User: What surface does this minibinder cover on its target, a helix-turn-helix domain-containing protein?

Target: MSKEGAAGVSKTRTSFYRRLYLAHLIATGTDTVVAIMAATGMPRRTAQDTLSALAELDLLCEFEQTPGARHQQGHYRISDWGPINPAWVAAHIDQIRQTLGYP

Starting binder: SKEAIKIVRKYREEAKKAIKEGDPDEIEDILEDFLMELDIDEDDELFRPFLRFAALLIRFKKKGFSPDDRERFLKAAERFFRKLERILERRES

The two are predicted to dock like this:
């Protein structure tokens, strides 16, 4: 059964919107796992899985390790949006956030 | 466990030092290390306190982390780590 038919937003839409939202957060300065978790409330595993899944959209997200940092510290950067229109995402970001239930 | 309490106490001292030095990127790095070492999942009692504290850091970082912000954040950090210690000590008893 489609989740859309039962109670609301489909898993396909939710998964897609989450990826767009994380890409937008990274592009606008929320670019570490801790910052993403703080902004969204998602657990660490969800944040890491969603970051890994950006490549499924042909969206290139790279990790830039901080020189001299403790162990694997750094930040993420969107190096290529691929087929995704970042202006569209930014223009619809409030709708995307609300659909995901993020603060 | 006693190992978790030791981890919390270690990161409390590291965080307090970084807060007093006014380096919010170092504080964030410390929180990332803490998160990885303690491995808090979403069902853990520690998860929501961690998120609230992380959110407070990110907000102060965006504001510029003034000396007044550092003092307020230091008090918040003391409350956060004390709360984690109390939760973990209860689990040990």

Advisor: It covers a helical patch bearing T32, V34, A35 and M37, the turn from G41 to P43, the neighbouring R44, and a loop from R70 to Q73. All structures and binding effects here are computed, not measured.

User: The first trial is L35->R/E42->R. Binder L35, in helix 2, rests against target M37 and R44, and loop residue E42 against target P43. How does binding compare with the start?

Advisor: It is predicted to be far worse, with no reliable pose. Added positive charge near target R44 may be responsible, though the replacements aren't tested separately. The start remains the template, the best design so far.

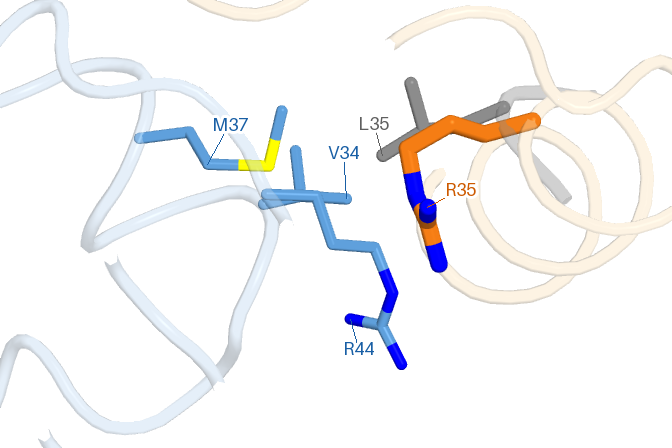
L35->R by target V34, M37 and R44, with the old side chain gray, the new one orange and the target blue. Only one of the repeated predictions is pictured each time, with dashes for its possible hydrogen bonds; the text goes by what most predictions agree on, which may be fewer bonds.

User: Does E32->N/K62->V weaken binding? E32 in helix 2 touches target V34; K62 in helix 3 has no lasting contact.

Advisor: Yes, greatly, in the prediction. N32 hydrogen-bonds to target T32 and the V34 backbone, while V62 stays clear. Binder E28 loses target V34, but the contacts don't explain so large a drop.

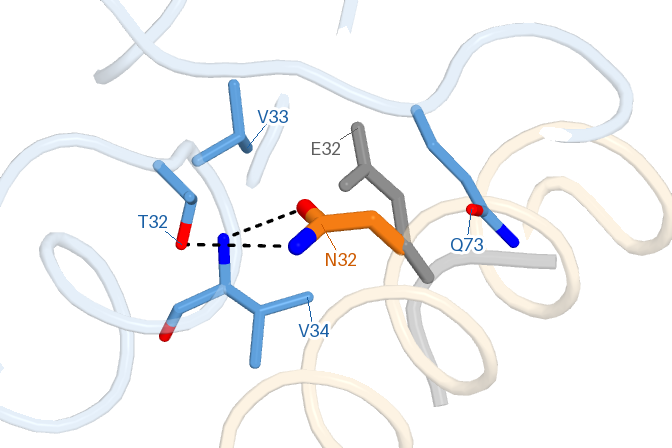
E32->N by target T32, V33, V34 and Q73.

User: What is the impact of E32->Y/D33->H? E32 touches target V34, and its neighbour D33 hydrogen-bonds to target H71 and Q73.

Advisor: Positive, by prediction, and this becomes the template. Y32 lies against target V33 and V34 and hydrogen-bonds to Q48, while H33 bonds to the target's H71 backbone. An aromatic ring plausibly suits those valines better than a carboxylate, though either replacement could contribute.

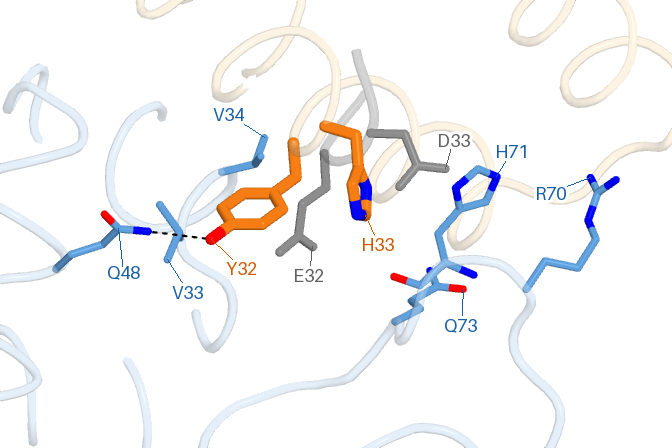
E32->Y/D33->H by target V33, V34, Q48 and H71.

User: Does E28->D/A55->R undermine what the template does well? E28 in helix 2 hydrogen-bonds to target T32 and touches V34; A55 in helix 3 grazes target A38.

Advisor: No, it is predicted to build on it, and both replacements enter the template. D28 keeps the same contacts. R55 lies against target A38 and hydrogen-bonds to its backbone, a new link that may explain the gain.

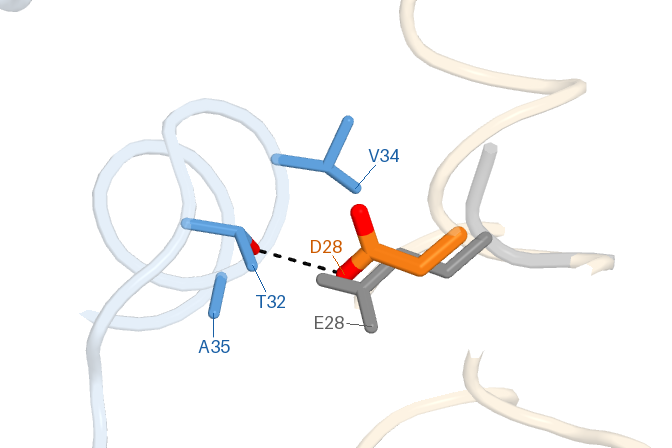
E28->D by target T32, V34 and A35.

User: Would H33->D/F34->L destabilise the complex? In this template, neither helix 2 residue holds a steady target contact.

Advisor: No, predicted stability stays about the same, so the template stands. D33 hydrogen-bonds to target H71 while binder D29 loses its bond there, perhaps an even trade. L34 makes no lasting contact.

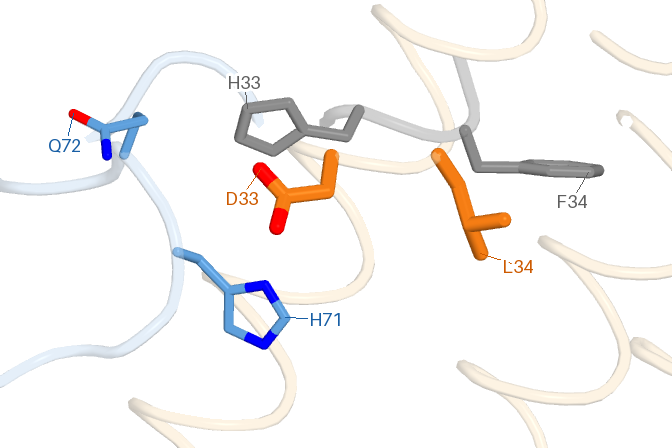
H33->D/F34->L by target H71 and Q72.

User: If the template acquires D29->E/A54->E, which way does binding move? D29 in helix 2 hydrogen-bonds to target H71 and touches Q73; A54 in helix 3 brushes target V34 and A38.

Advisor: Sharply downward, the prediction says. E29 touches the same residues without the hydrogen bond. E54 presses a charge against target V34 and A38, probably a poor match for nonpolar side chains.

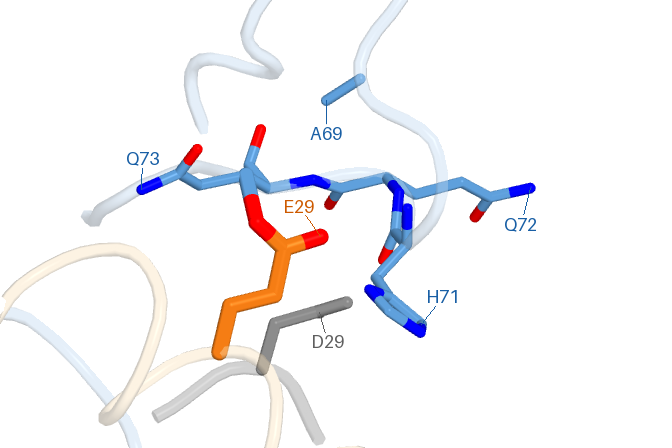
D29->E by target H71, Q72 and Q73.

User: D28 hydrogen-bonds to target T32, and F50 in helix 3 skims target V34 and M37. How does D28->V/F50->L compare with the template?

Advisor: It is predicted to bind comparably and isn't kept. The pose shifts: V28 leaves the target, L50 grazes M37, and binder Y32 loses target V33 and Q48. New links from binder E14 and D29 to the target's R70 loop may compensate.

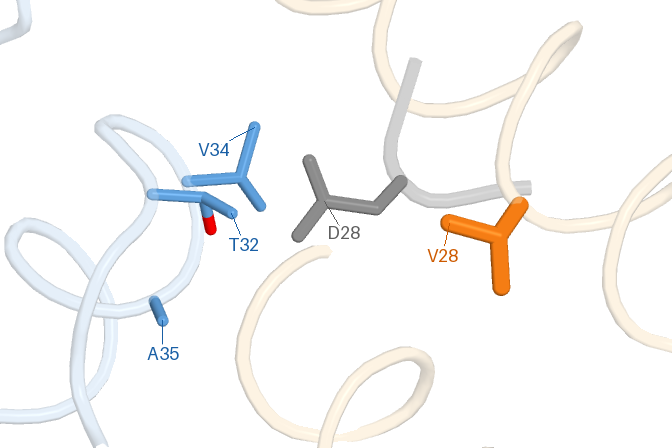
D28->V by target T32, V34 and A35.

User: Does D25->S/M36->W weaken binding? In helix 2, D25 has a backbone hydrogen bond with target Q73, and M36 leans on target R44.

Advisor: Yes, predicted binding falls. W36 touches target R44 and Q48, but S25 has no steady contact and binder D29 loses its bond to target H71. The bulky ring may unsettle the helix, or the lost aspartate may matter.

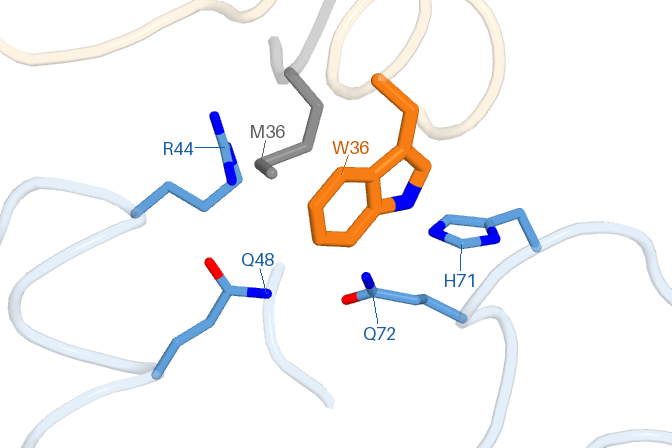
M36->W by target R44, Q48 and H71.

User: What about the impact of D39->Q/L51->M? Loop residue D39 forms salt bridges with target R44 and R45; L51 in helix 3 sits on target M37 and G41.

Advisor: Negative, in the model. M51 keeps leucine's contacts, but Q39 loses both bridges, and binder I40 and D41 lose backbone bonds to target R44. The missing charge probably loosens the whole loop.

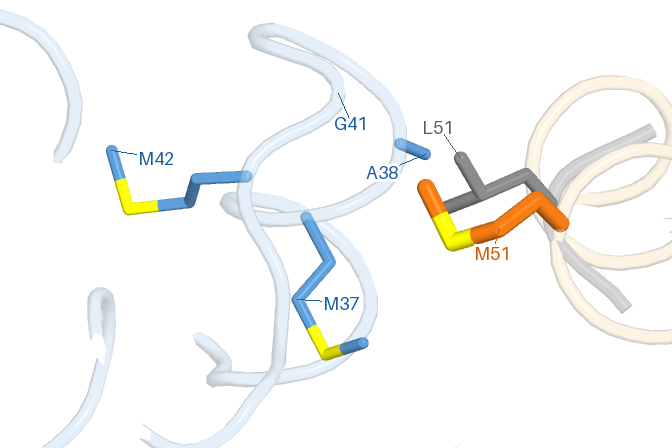
L51->M by target M37, A38 and G41.

User: Does D28->G/Y32->F undermine the template? D28 bonds to target T32; Y32 touches target V33 and bonds to Q48.

Advisor: Yes, it is predicted to. G28 only brushes target V34, and F32 covers V33 and V34 but has no hydroxyl for Q48. The shifted D28->V/F50->L design tolerates losing both bonds, so glycine's tendency to weaken helices may also count.

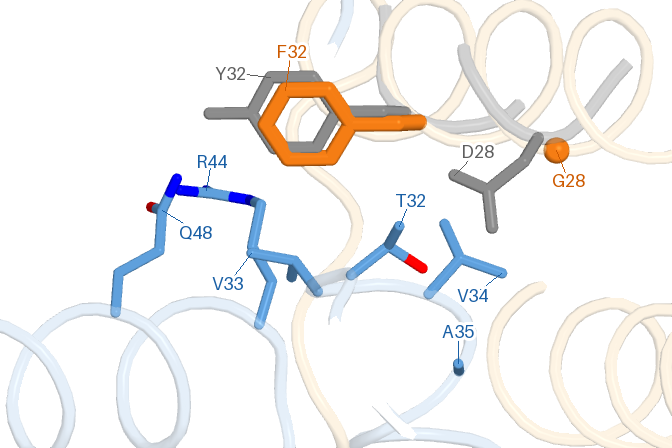
D28->G/Y32->F by target T32, V33, V34 and Q48.

User: Would H33->D/F73->L destabilise the complex? Neither H33 nor F73, in binder helix 4, touches the target steadily.

Advisor: No, computed stability holds about level, and the template stays. Neither new residue makes a lasting contact. With two neutral returns to aspartate at 33, Y32 looks the likelier source of the earlier gain.

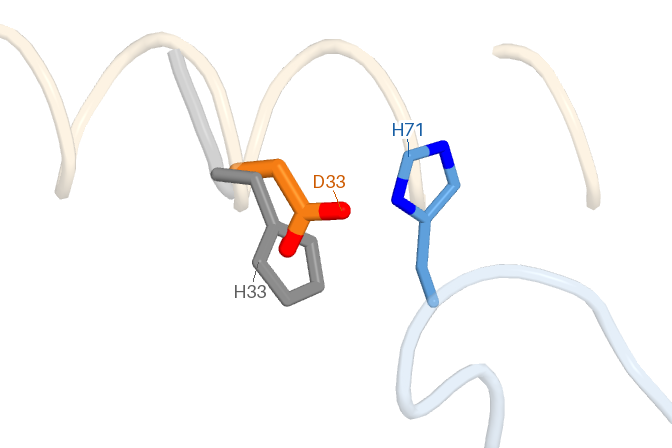
H33->D by target H71.

User: Which way would L35->V/F50->H move binding? L35 rests on target M37 and R44, and F50 skims target V34 and M37.

Advisor: Far downward, by prediction. The pose shifts, V35 touches target V34 and M37 but not R44, H50 loses contact, and binder D28 leaves target T32. Shortening one hydrophobic side chain and making another polar probably spoils the fit around target M37.

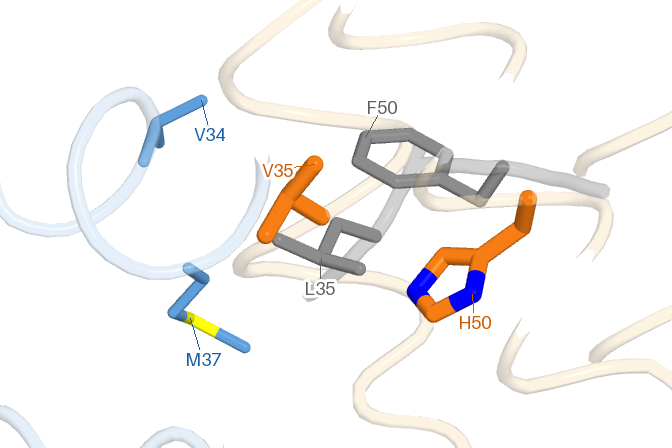
L35->V/F50->H by target V34 and M37, with the old binder laid onto the new pose.

User: K17 in helix 1 sits near the like charge of target R70, with which E26 in helix 2 forms a salt bridge. How does K17->E/E26->Q compare?

Advisor: Predicted binding is comparable, so nothing is carried forward. E17 has no steady contact and Q26 grazes target Q73. Losing a repulsion may offset losing an attraction, or both may matter little.

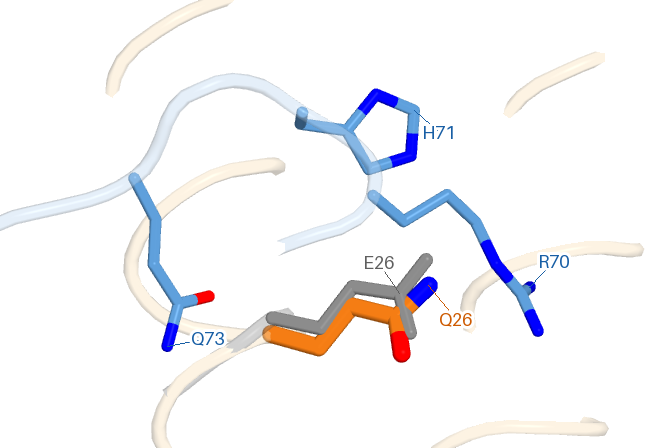
E26->Q by target R70, H71 and Q73.

User: Does E26->R/Y32->F weaken binding? E26 pairs with target R70, and Y32 meets target V33 and Q48.

Advisor: Yes, in the prediction. R26 makes no lasting contact, the pose shifts, and F32 moves to target Q72 and Q73. Repulsion from target R70 and the missing hydroxyl are both plausible causes.

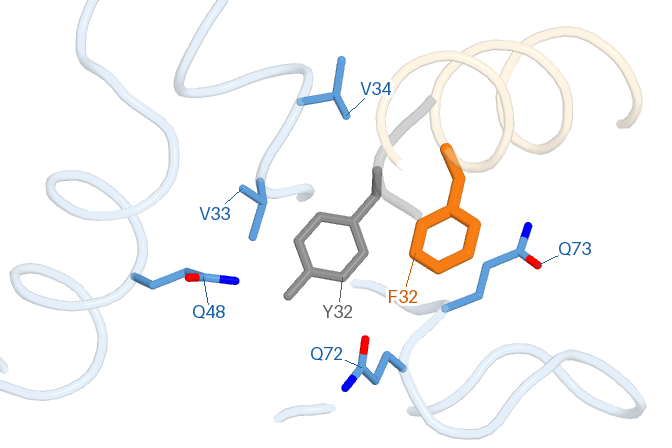
Y32->F by target V33, Q48, Q72 and Q73.

User: How would you describe the impact of Y32->W/R55->F? Y32 bonds to target Q48, and R55 to the target's A38 backbone.

Advisor: Strongly negative, as modelled. W32 touches target V33, V34 and R44, and F55 touches A38, but both hydrogen bonds vanish and binder D29 leaves target H71. Extra ring surface apparently cannot replace those polar links.

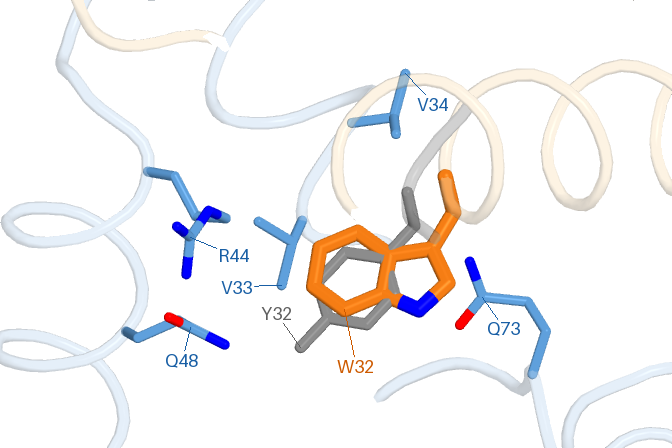
Y32->W by target V33, V34, R44 and Q48.

User: Does D29->Y/D41->L undermine the template? D29 bonds to target H71. Loop residue D41 touches target P43, bonds to the R44 and R45 backbone, and forms a salt bridge with R45.

Advisor: Yes, severely, with no dependable pose predicted. Leucine's side chain can make none of D41's polar links, a likely cause, although the bulk of Y29 could also interfere.

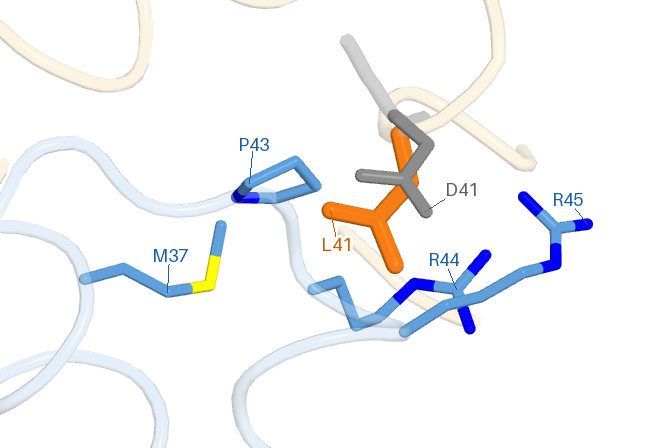
D41->L by target P43, R44 and R45, with the variant laid onto the earlier design's pose.

User: Would K6->R/D29->Q destabilise the complex? K6 in helix 1 has no steady contact; D29 meets target H71 and Q73.

Advisor: No, predicted stability is much the same, and the template is unchanged. R6 stays clear, while Q29 bonds to the target's Q72 backbone and touches Q73. This tolerance at 29 suggests that A54->E caused more of the earlier drop than D29->E.

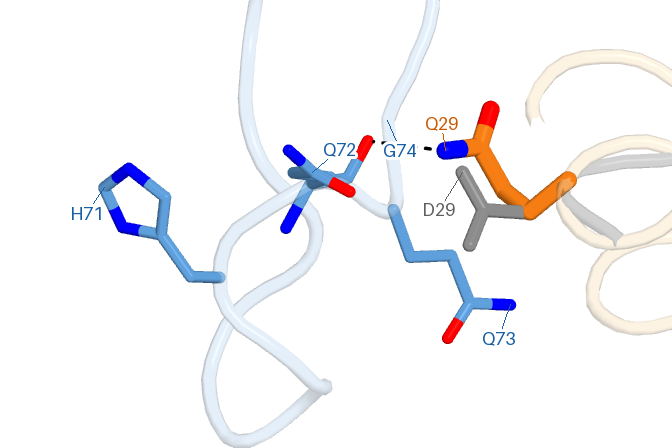
D29->Q by target H71, Q72 and Q73.

User: Where would E26->Y/F50->Y send binding? E26 pairs with target R70, and F50 lightly touches target V34 and M37.

Advisor: Downward, by prediction. Y26 has no lasting contact, Y50 lies on target V34, and binder D39 loses target R45. Since an earlier trial tolerates losing the E26 bridge, a hydroxyl beside nonpolar target residues may be the problem.

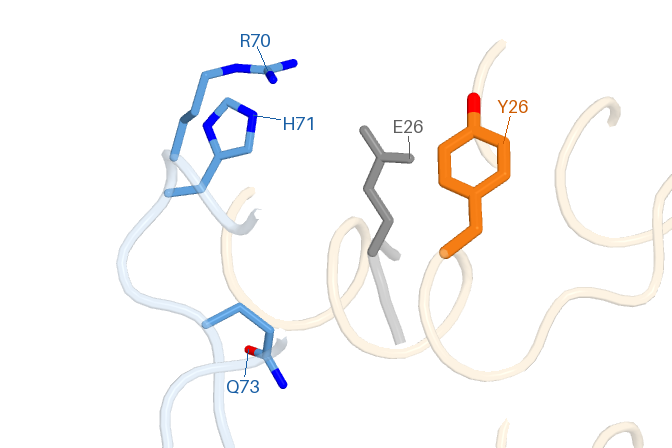
E26->Y by target R70, H71 and Q73.

User: How does D28->E/E42->D compare with the template? D28 bonds to target T32 and touches V34; E42 touches target P43.

Advisor: It is predicted to bind comparably and isn't adopted. Both acids keep their contacts, so length seems unimportant here. That points to R55 as the main source of the gain from E28->D/A55->R.

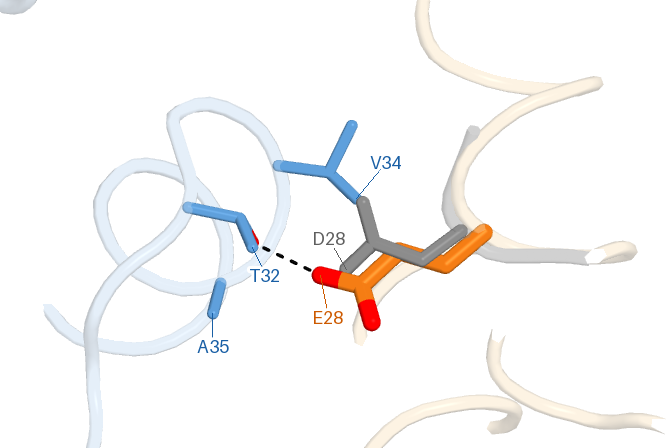
D28->E by target T32, V34 and A35.

User: Which design is best overall?

Advisor: The template carrying E28->D/E32->Y/D33->H/A55->R. It is predicted to bind far better than the start, with a confidently modelled interface.

Final binder: SKEAIKIVRKYREEAKKAIKEGDPDEIDDILYHFLMELDIDEDDELFRPFLRFARLLIRFKKKGFSPDDRERFLKAAERFFRKLERILERRES

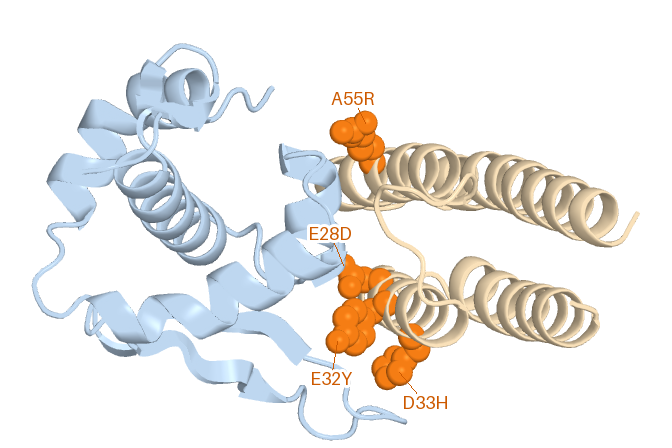
The final complex, with the target pale blue, the binder pale orange and side chains that differ from the start as orange spheres.

User: What does this target want from a binder?

Advisor: The predictions favor a hydrophobic centre with polar anchors around it, though paired replacements make individual credit an inference. Binder L35 and L51 cover target M37, supported by F47 on target P43, I58 on target A35, and phenylalanine or leucine at 50. Tyrosine at 32 offers a ring for target V33 and a hydroxyl for Q48, and arginine at 55 reaches the target's A38 backbone. Aspartates at 39 and 41 engage target R44 and R45. There is more freedom at binder positions 28, 29 and 33.

The predictions argue against removing those loop acids, adding positive charge near the target's arginines, shortening L35, swapping Y32 for another ring, or placing polar groups at 50 and 54, beside the target's nonpolar patch.